The target is a PTS EIIA type-4 domain-containing protein from Enterococcus.

Target sequence: MKTGILLVSHSNLANGMKTATEFVAGEQKHFYAIGLDSSGIETFKKNLLLTLKQLENEVTNLIIICDIPSGSPGANALVLANETSLPTKVISGMNLALILELVLMRELKELDTLVADAINSAIASISILNLEDERENEDDCF

Starting nanobody, numbered sequentially along the chain: QVQLQESGGGLVQAGGSLRLSCAASGNIGLLIMWGWYRQAPGKEREFVAAILWFGAKAYADSVKGRFTISRDNAKNTVYLQMNSLKPEDTAVYYCASNRGTYWGQGTQVTVSS

The two are predicted to dock like this:
Amino acid sequence: MKTGILLVSHSNLANGMKTATEFVAGEQKHFYAIGLDSSGIETFKKNLLLTLKQLENEVTNLIIICDIPSGSPGANALVLANETSLPTKVISGMNLALILELVLMRELKELDTLVADAINSAIASISILNLEDERENEDDCF
Amino acid sequence: QVQLQESGGGLVQAGGSLRLSCAASGNIGLLIMWGWYRQAPGKEREFVAAILWFGAKAYADSVKGRFTISRDNAKNTVYLQMNSLKPEDTAVYYCASNRGTYWGQGTQVTVSS
């Protein structure tokens, strides 16, 4: 089973997250990012369709991560992915811990478990940091 | 440039417990994922458990509920607590990092009936 991961966002957010992910984890296969920018929605849709067609040839499952709920990138990704043969999960909310778990553990867990665990990790990663906790974790900080 | 060293293997009776350790040294700032794999005689190496540096974990179905992976951040050491051991768990256990970029030498676990 091969799971593709597609990041979609307003502007360069998706590309920035892909770059940050690959800086930490190294280059990742079947891992793409598409942003909606000043080139407009039709260019975004075209790039999205081309990427989805490529993924159909590479993977058996798809995870799409969009930046915010009810935004154009996520809405268009939902519609176009539904027109493919790929079983697809769409997650709203772009978070580096989420993406890293999905990318690094996608071959180690079943899809439903992977997605549920990664969402829980993402929520847990959003926290208030304080000086005492940072000193205790200093040797483990990335 | 990362070295992984396993320890804690041995002979144990069915139903018993063992704790494996994997100590990492060298350029450990590059390690984001640790895993345990095992290979029984005549079989292919199989996944057992993995942990990411922020604590996310994965387990093979065959060991869920019996094995626990954990990490000691201060010691740069990853553990595999193996409880309720079965003869089927007999294998050489390998520590690996970053999806098998680095491998340890392996430690033998033998579970007698």

Every structure and outcome here comes from computer prediction, with no laboratory measurement behind it.

## Mutant 1: L52M/R99N

Q: In the binder's CDR2, L52 rests on target E101, L104 and M105. In CDR3, R99 touches target L104, hydrogen-bonds to Q28 and the V103 backbone, and lies near R106. Is L52M/R99N predicted to be affinity-enhancing, affinity-reducing or affinity-neutral?

A: Affinity-enhancing, by prediction, so it becomes the current lead. M52 keeps the leucine's partners, while N99 retains only the L104 contact. Relief of repulsion from target R106 may help, as may methionine's flexibility.

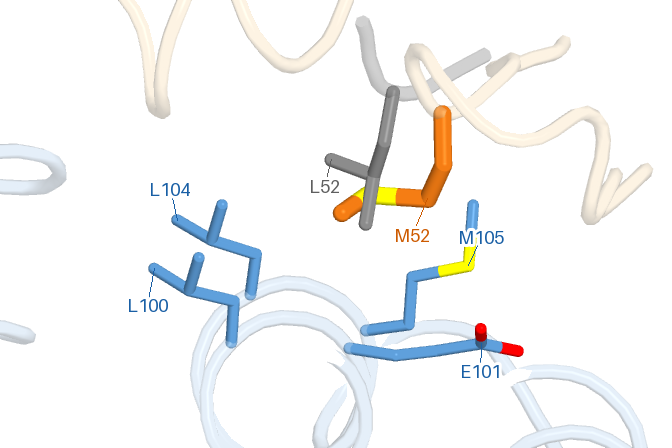
L52M beside target L100, E101, L104 and M105, with the old side chain gray, the new one orange and target residues blue. The close-ups each come from a single predicted structure, whose polar contacts are dashed; some don't hold up in repeat predictions, and the text doesn't count them.

## Mutant 2: G29S/M33Q

Q: In CDR1, G29 grazes target F142, and M33 lies against target L104, M105 and L108. Does G29S/M33Q leave predicted binding better or worse than the current lead's?

A: Better in the model, and both mutations carry forward. S29 finds no steady partner. Q33 gives up L108 but keeps L104 and M105, and hydrogen-bonds to the L104 backbone. Glutamine plausibly supplies methionine's reach with a polar tip added.

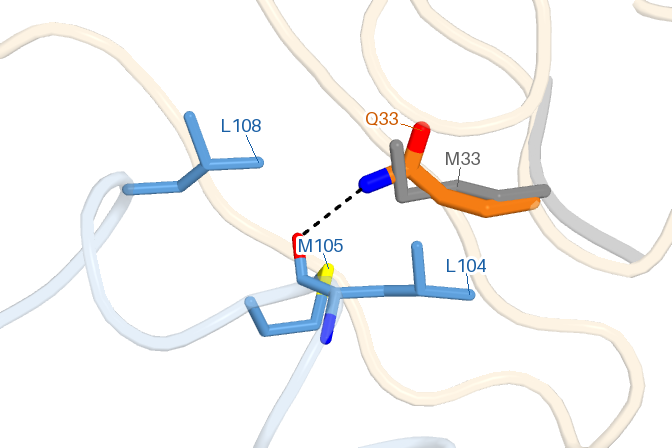
M33Q with target L104, M105 and L108.

## Mutant 3: I32P/Q33R

Q: CDR1's I32 sits on target V24, L100 and L104, and Q33 bonds to the L104 backbone. How would you characterise the impact of I32P/Q33R on the modelled bound state?

A: It is predicted to be destabilised, so the current lead stays. The new residues keep their predecessors' contacts, but binder A50 leaves target M105, and binder N99 loses target L104, including a backbone hydrogen bond it makes in the current lead. Rigid proline or bulky arginine may displace these neighbours.

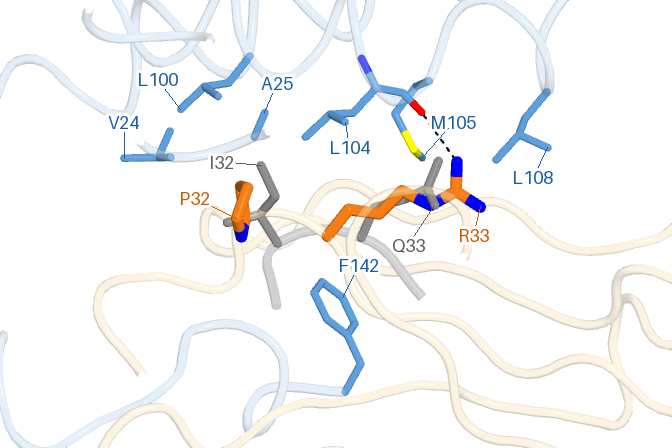
I32P/Q33R with target V24, A25, L100, L104, M105 and L108.

## Mutant 4: S29D/N99R

Q: Binder S29 has no steady partner, while N99 touches target L104 and bonds to its backbone. Is the binder improved by S29D/N99R?

A: It appears not; predicted binding worsens greatly. D29 also lacks a steady partner. R99 forms a salt bridge with target E107 but gives up the backbone bond. That looks like a poor trade, although the new charge at binder position 29 could also contribute.

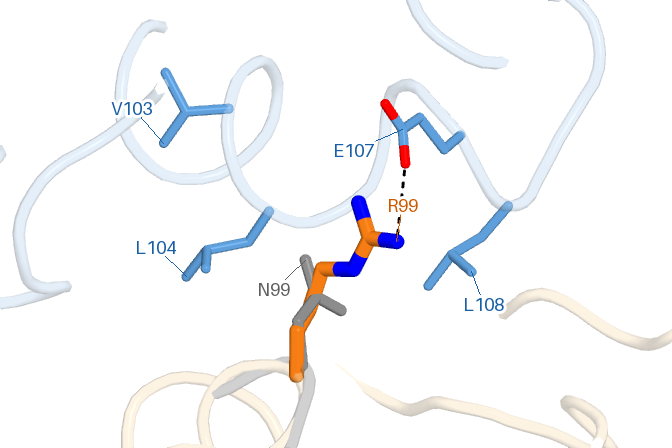
N99R with target V103, L104, E107 and L108.

## Mutant 5: M52Y/Y59L

Q: In CDR2, M52 lies across target E101, L104 and M105, and Y59 only brushes target L108. Is M52Y/Y59L expected to be a poorer binder than the current lead?

A: Yes, far poorer in prediction. The model cannot place it reliably, so its contacts are unknown. A rigid ring may not fit where methionine bends along the target helix, but Y59L cannot be excluded.

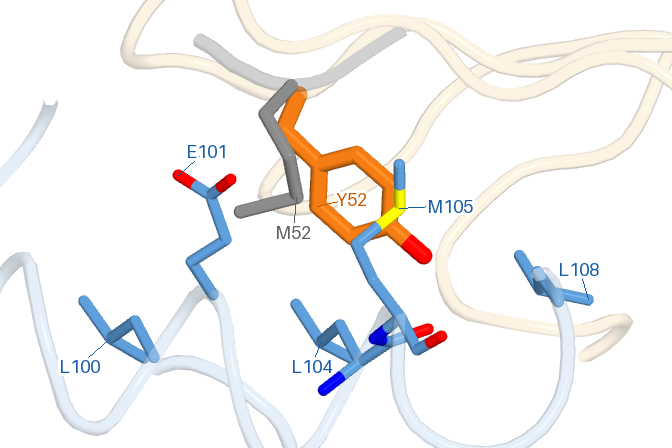
M52Y laid onto the earlier design's pose, with target L100, E101, L104, M105 and L108.

## Mutant 6: M52I/N99L

Q: Binder M52 and N99 both touch target L104, the asparagine also bonding to its backbone. May I ask whether M52I/N99L is bad news for predicted binding?

A: Yes, the prediction is very bad news, and no dependable pose emerges. Isoleucine branches close to the main chain and may fit awkwardly, while leucine's side chain cannot hydrogen-bond. Either could be responsible.

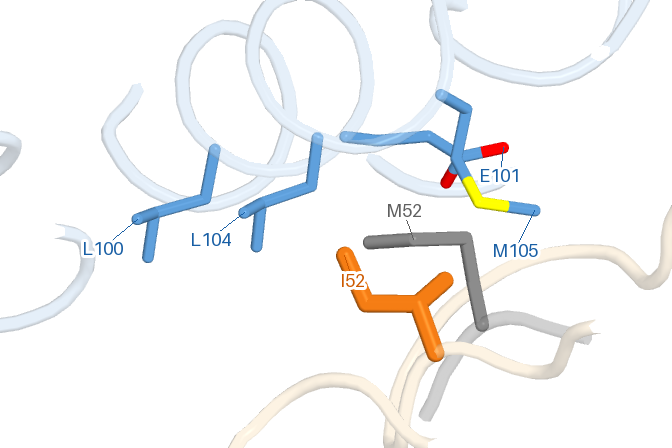
M52I with target L100, E101, L104 and M105.

## Mutant 7: L30N/I32V

Q: In CDR1, L30 skims target V24, and I32 contacts target V24, L100 and L104. How would you categorise the predicted effect of L30N/I32V on affinity?

A: The model rates it affinity-enhancing, and it becomes the current lead. N30 settles against V24 and hydrogen-bonds to the backbone of target F23, while V32 keeps only V24. The smaller valine may let the loop sit more comfortably, though neither mutation is tested alone.

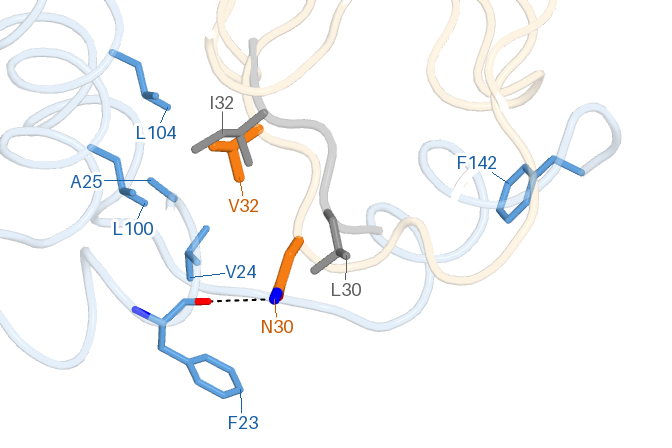
L30N/I32V with target F23, V24, A25, L100 and L104.

## Mutant 8: W53F/A58L

Q: In CDR2, W53 rests on target A97 and L100, and A58 on target L108 and K109. Does W53F/A58L make modelled binding better or worse?

A: Far worse in the model, with no trustworthy placement. Alanine's methyl group already reaches the target, so leucine may be too large, though shrinking the ring at binder position 53 could also matter.

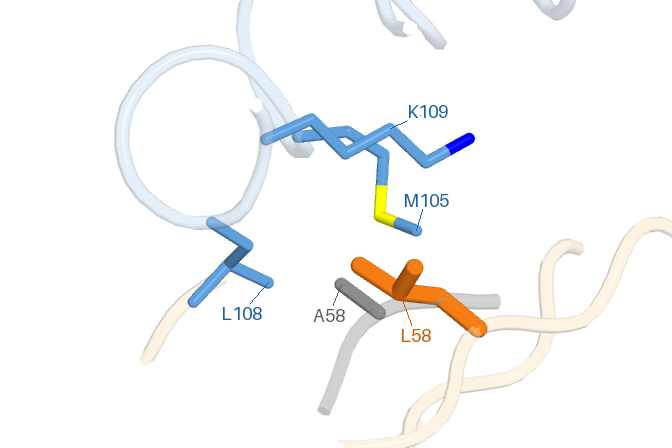
A58L with target M105, L108 and K109.

## Mutant 9: A58Y/N98D

Q: Binder A58 meets target L108 and K109, and CDR3's N98 hydrogen-bonds to the backbone of target V24. What does A58Y/N98D do to the bound state?

A: It is predicted to be severely destabilised, and the pose is uncertain. Tyrosine may crowd the space that alanine fills. Aspartate also lacks asparagine's donor group, which would matter if the partner is a backbone carbonyl.

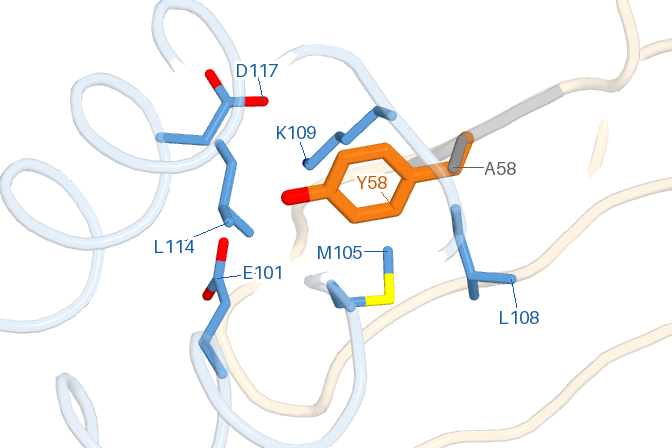
A58Y laid onto the earlier design's pose, with target M105, L108, K109 and neighbouring residues.

## Mutant 10: V32A/K57R

Q: Binder V32 presses on target V24, and CDR2's K57 makes a backbone hydrogen bond to target K109. Does V32A/K57R improve the binder?

A: It appears not; predicted binding worsens. R57 preserves the bond, but A32 only grazes target V24 and L104. Binder W53 and F54 also lose target A97 and A124, respectively. Alanine is probably too short to cover V24, though arginine may carry its own cost.

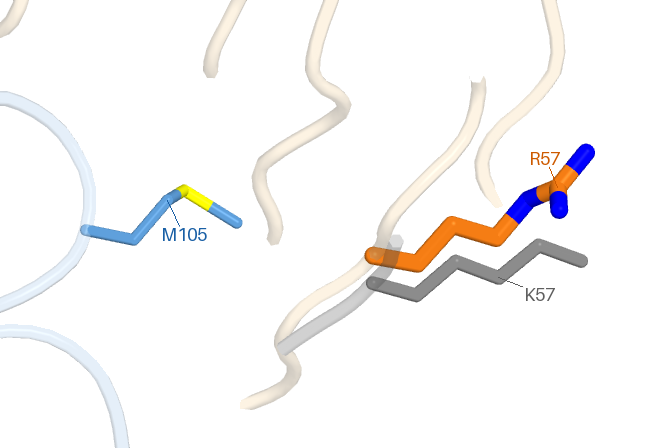
K57R with target M105.

## Mutant 11: N30L/T101L

Q: Binder N30 touches target V24 and bonds to the F23 backbone, while CDR3's T101 brushes target A25. Is N30L/T101L a poorer binder in prediction than the current lead?

A: No, it is predicted to be about equivalent, and the current lead stays. The bond to F23 disappears, and both leucines touch the target only lightly. Binder F54 and A56 pick up target S121 and D117, respectively. Either the bond is dispensable or other changes offset its loss.

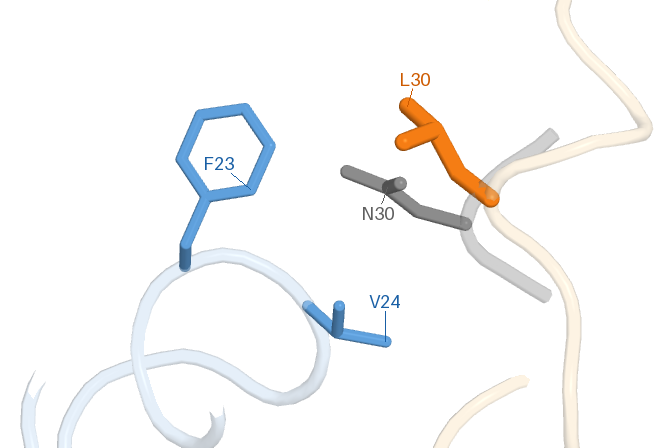
N30L with target F23 and V24.

## Mutant 12: N30L/V32F

Q: Binder N30 and V32 both lie against target V24, with N30 also bonded to the F23 backbone. Would N30L/V32F be bad news for binding?

A: Yes, the model expects weaker binding. L30 rests on F23 without the bond, and F32 reaches target V24 and L100, while binder W53 loses L100. Since N30L is tolerated alongside T101L, the likelier cause is phenylalanine crowding its neighbour.

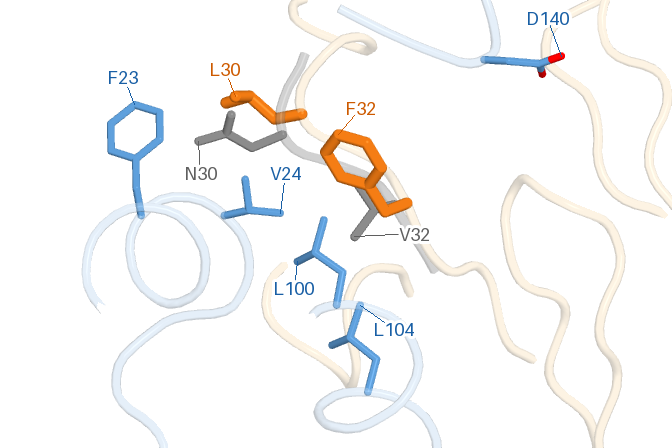
N30L/V32F with target F23, V24, L100 and L104.

## Mutant 13: A50G/N99G

Q: CDR2's A50 sits on target M105, and binder N99 holds target L104 through packing and a backbone bond. Does A50G/N99G enhance, reduce or preserve predicted affinity?

A: It reduces predicted affinity. The glycines scarcely reach those partners, and binder N30 and Q33 also lose their bonds to the target backbone. Removing side chains and adding flexibility may loosen the surrounding interface.

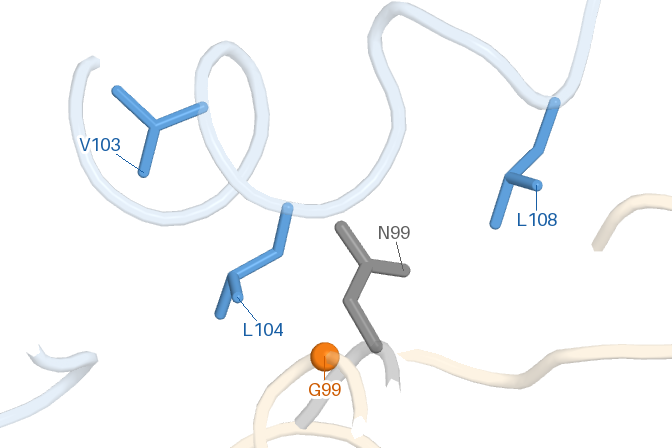
N99G with target V103, L104 and L108.

## Mutant 14: A58I/T101I

Q: Binder A58 nestles against target L108 and K109, while binder T101 just reaches target A25. Is binding expected to be better or worse with A58I/T101I?

A: Much worse by prediction, with no reliable pose. Every larger residue tried at binder position 58 accompanies this outcome, whereas position 101 tolerates leucine. Limited room at 58 is the simplest inference.

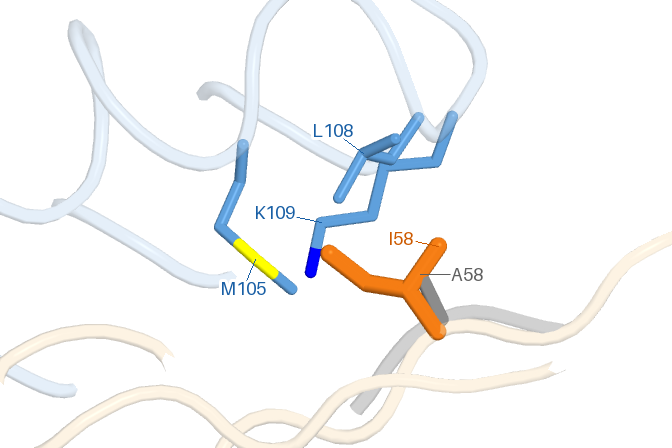
A58I laid onto the earlier design's pose, with target M105, L108 and K109.

## Mutant 15: W53Y/F54L

Q: In CDR2, W53 contacts target A97 and L100, and F54 contacts target A97, A124 and S125. How would you characterise the effect of W53Y/F54L on the bound state?

A: It is predicted to be stabilised, making this the current lead. Y53 only skims A97 and L100, and L54 shifts to target S121. These sparser contacts do not explain the gain. The tolerance of a smaller ring at binder position 53 does add to the suspicion that A58L accounts for mutant 8.

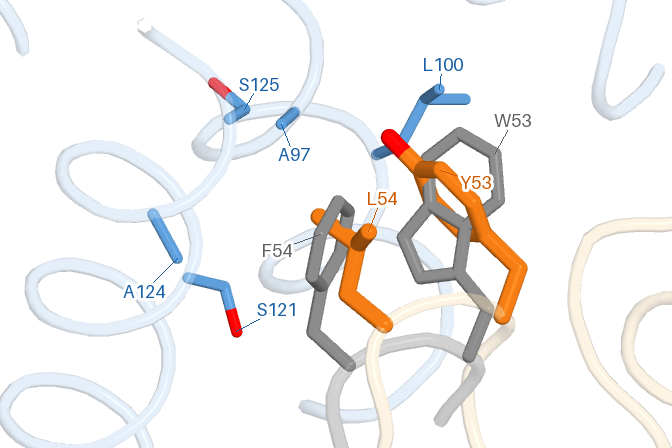
W53Y/F54L with target A97, L100, S121, A124 and S125.

## Mutant 16: Q33N/K57R

Q: Binder Q33 touches target L104 and M105 and bonds to the L104 backbone, while K57 makes its backbone bond to target K109. Is the binder improved by Q33N/K57R?

A: It appears not; predicted binding weakens. R57 keeps its bond, but N33 loses both the L104 bond and M105, and binder N30 slips off target V24. Asparagine is probably too short, although K57R appears only in weaker mutants and may share responsibility.

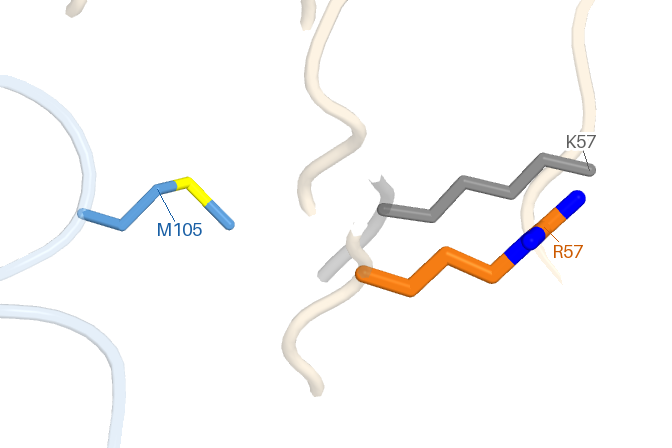
K57R with target M105.

## What the predictions favor

The best design is mutant 15, carrying G29S/L30N/I32V/M33Q/L52M/W53Y/F54L/R99N. It has a confidently modelled interface and is predicted to bind far better than the starting nanobody.

Final sequence: QVQLQESGGGLVQAGGSLRLSCAASGNISNLVQWGWYRQAPGKEREFVAAIMYLGAKAYADSVKGRFTISRDNAKNTVYLQMNSLKPEDTAVYYCASNNGTYWGQGTQVTVSS

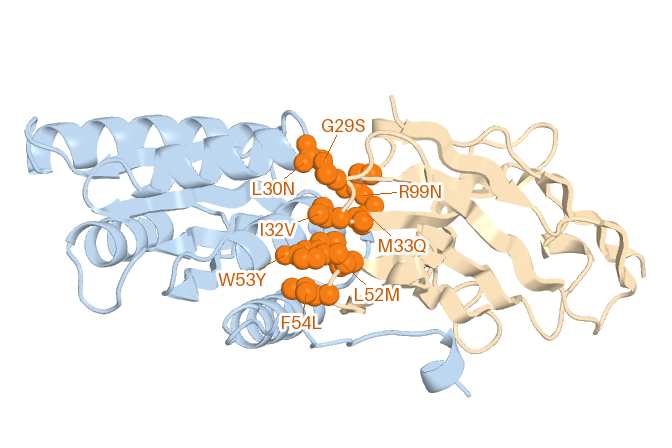
The final complex, with the target pale blue, the binder pale orange and side chains that differ from the start shown as orange spheres.

The interface centres on the target's helical residues L100, E101, L104, M105 and L108, with further contacts at F23, V24, K109 and S121. Because mutations come in pairs, the preference at each position remains an inference.

The predictions favor neutral amides that reach the target's backbone. Binder Q33 and N99 bond to target L104, binder N98 to target V24, and binder N30, perhaps less critically, to target F23.

They also favor nonpolar side chains of modest size: flexible methionine at binder position 52 across the helix, valine at 32 against target V24, and alanines at 50 and 58 against target M105 and L108/K109. Framework F47 stays on target L108, K57 keeps its backbone bond to target K109, and binder Y53 and L54 are favored as a pair.

The changes to avoid, by these predictions, are larger residues at binder position 58, tyrosine or isoleucine at 52, and proline, alanine or phenylalanine at 32. Replacing the amides at 33, 98 or 99 also accompanies weaker modelled binding, even when the replacement gains a salt bridge.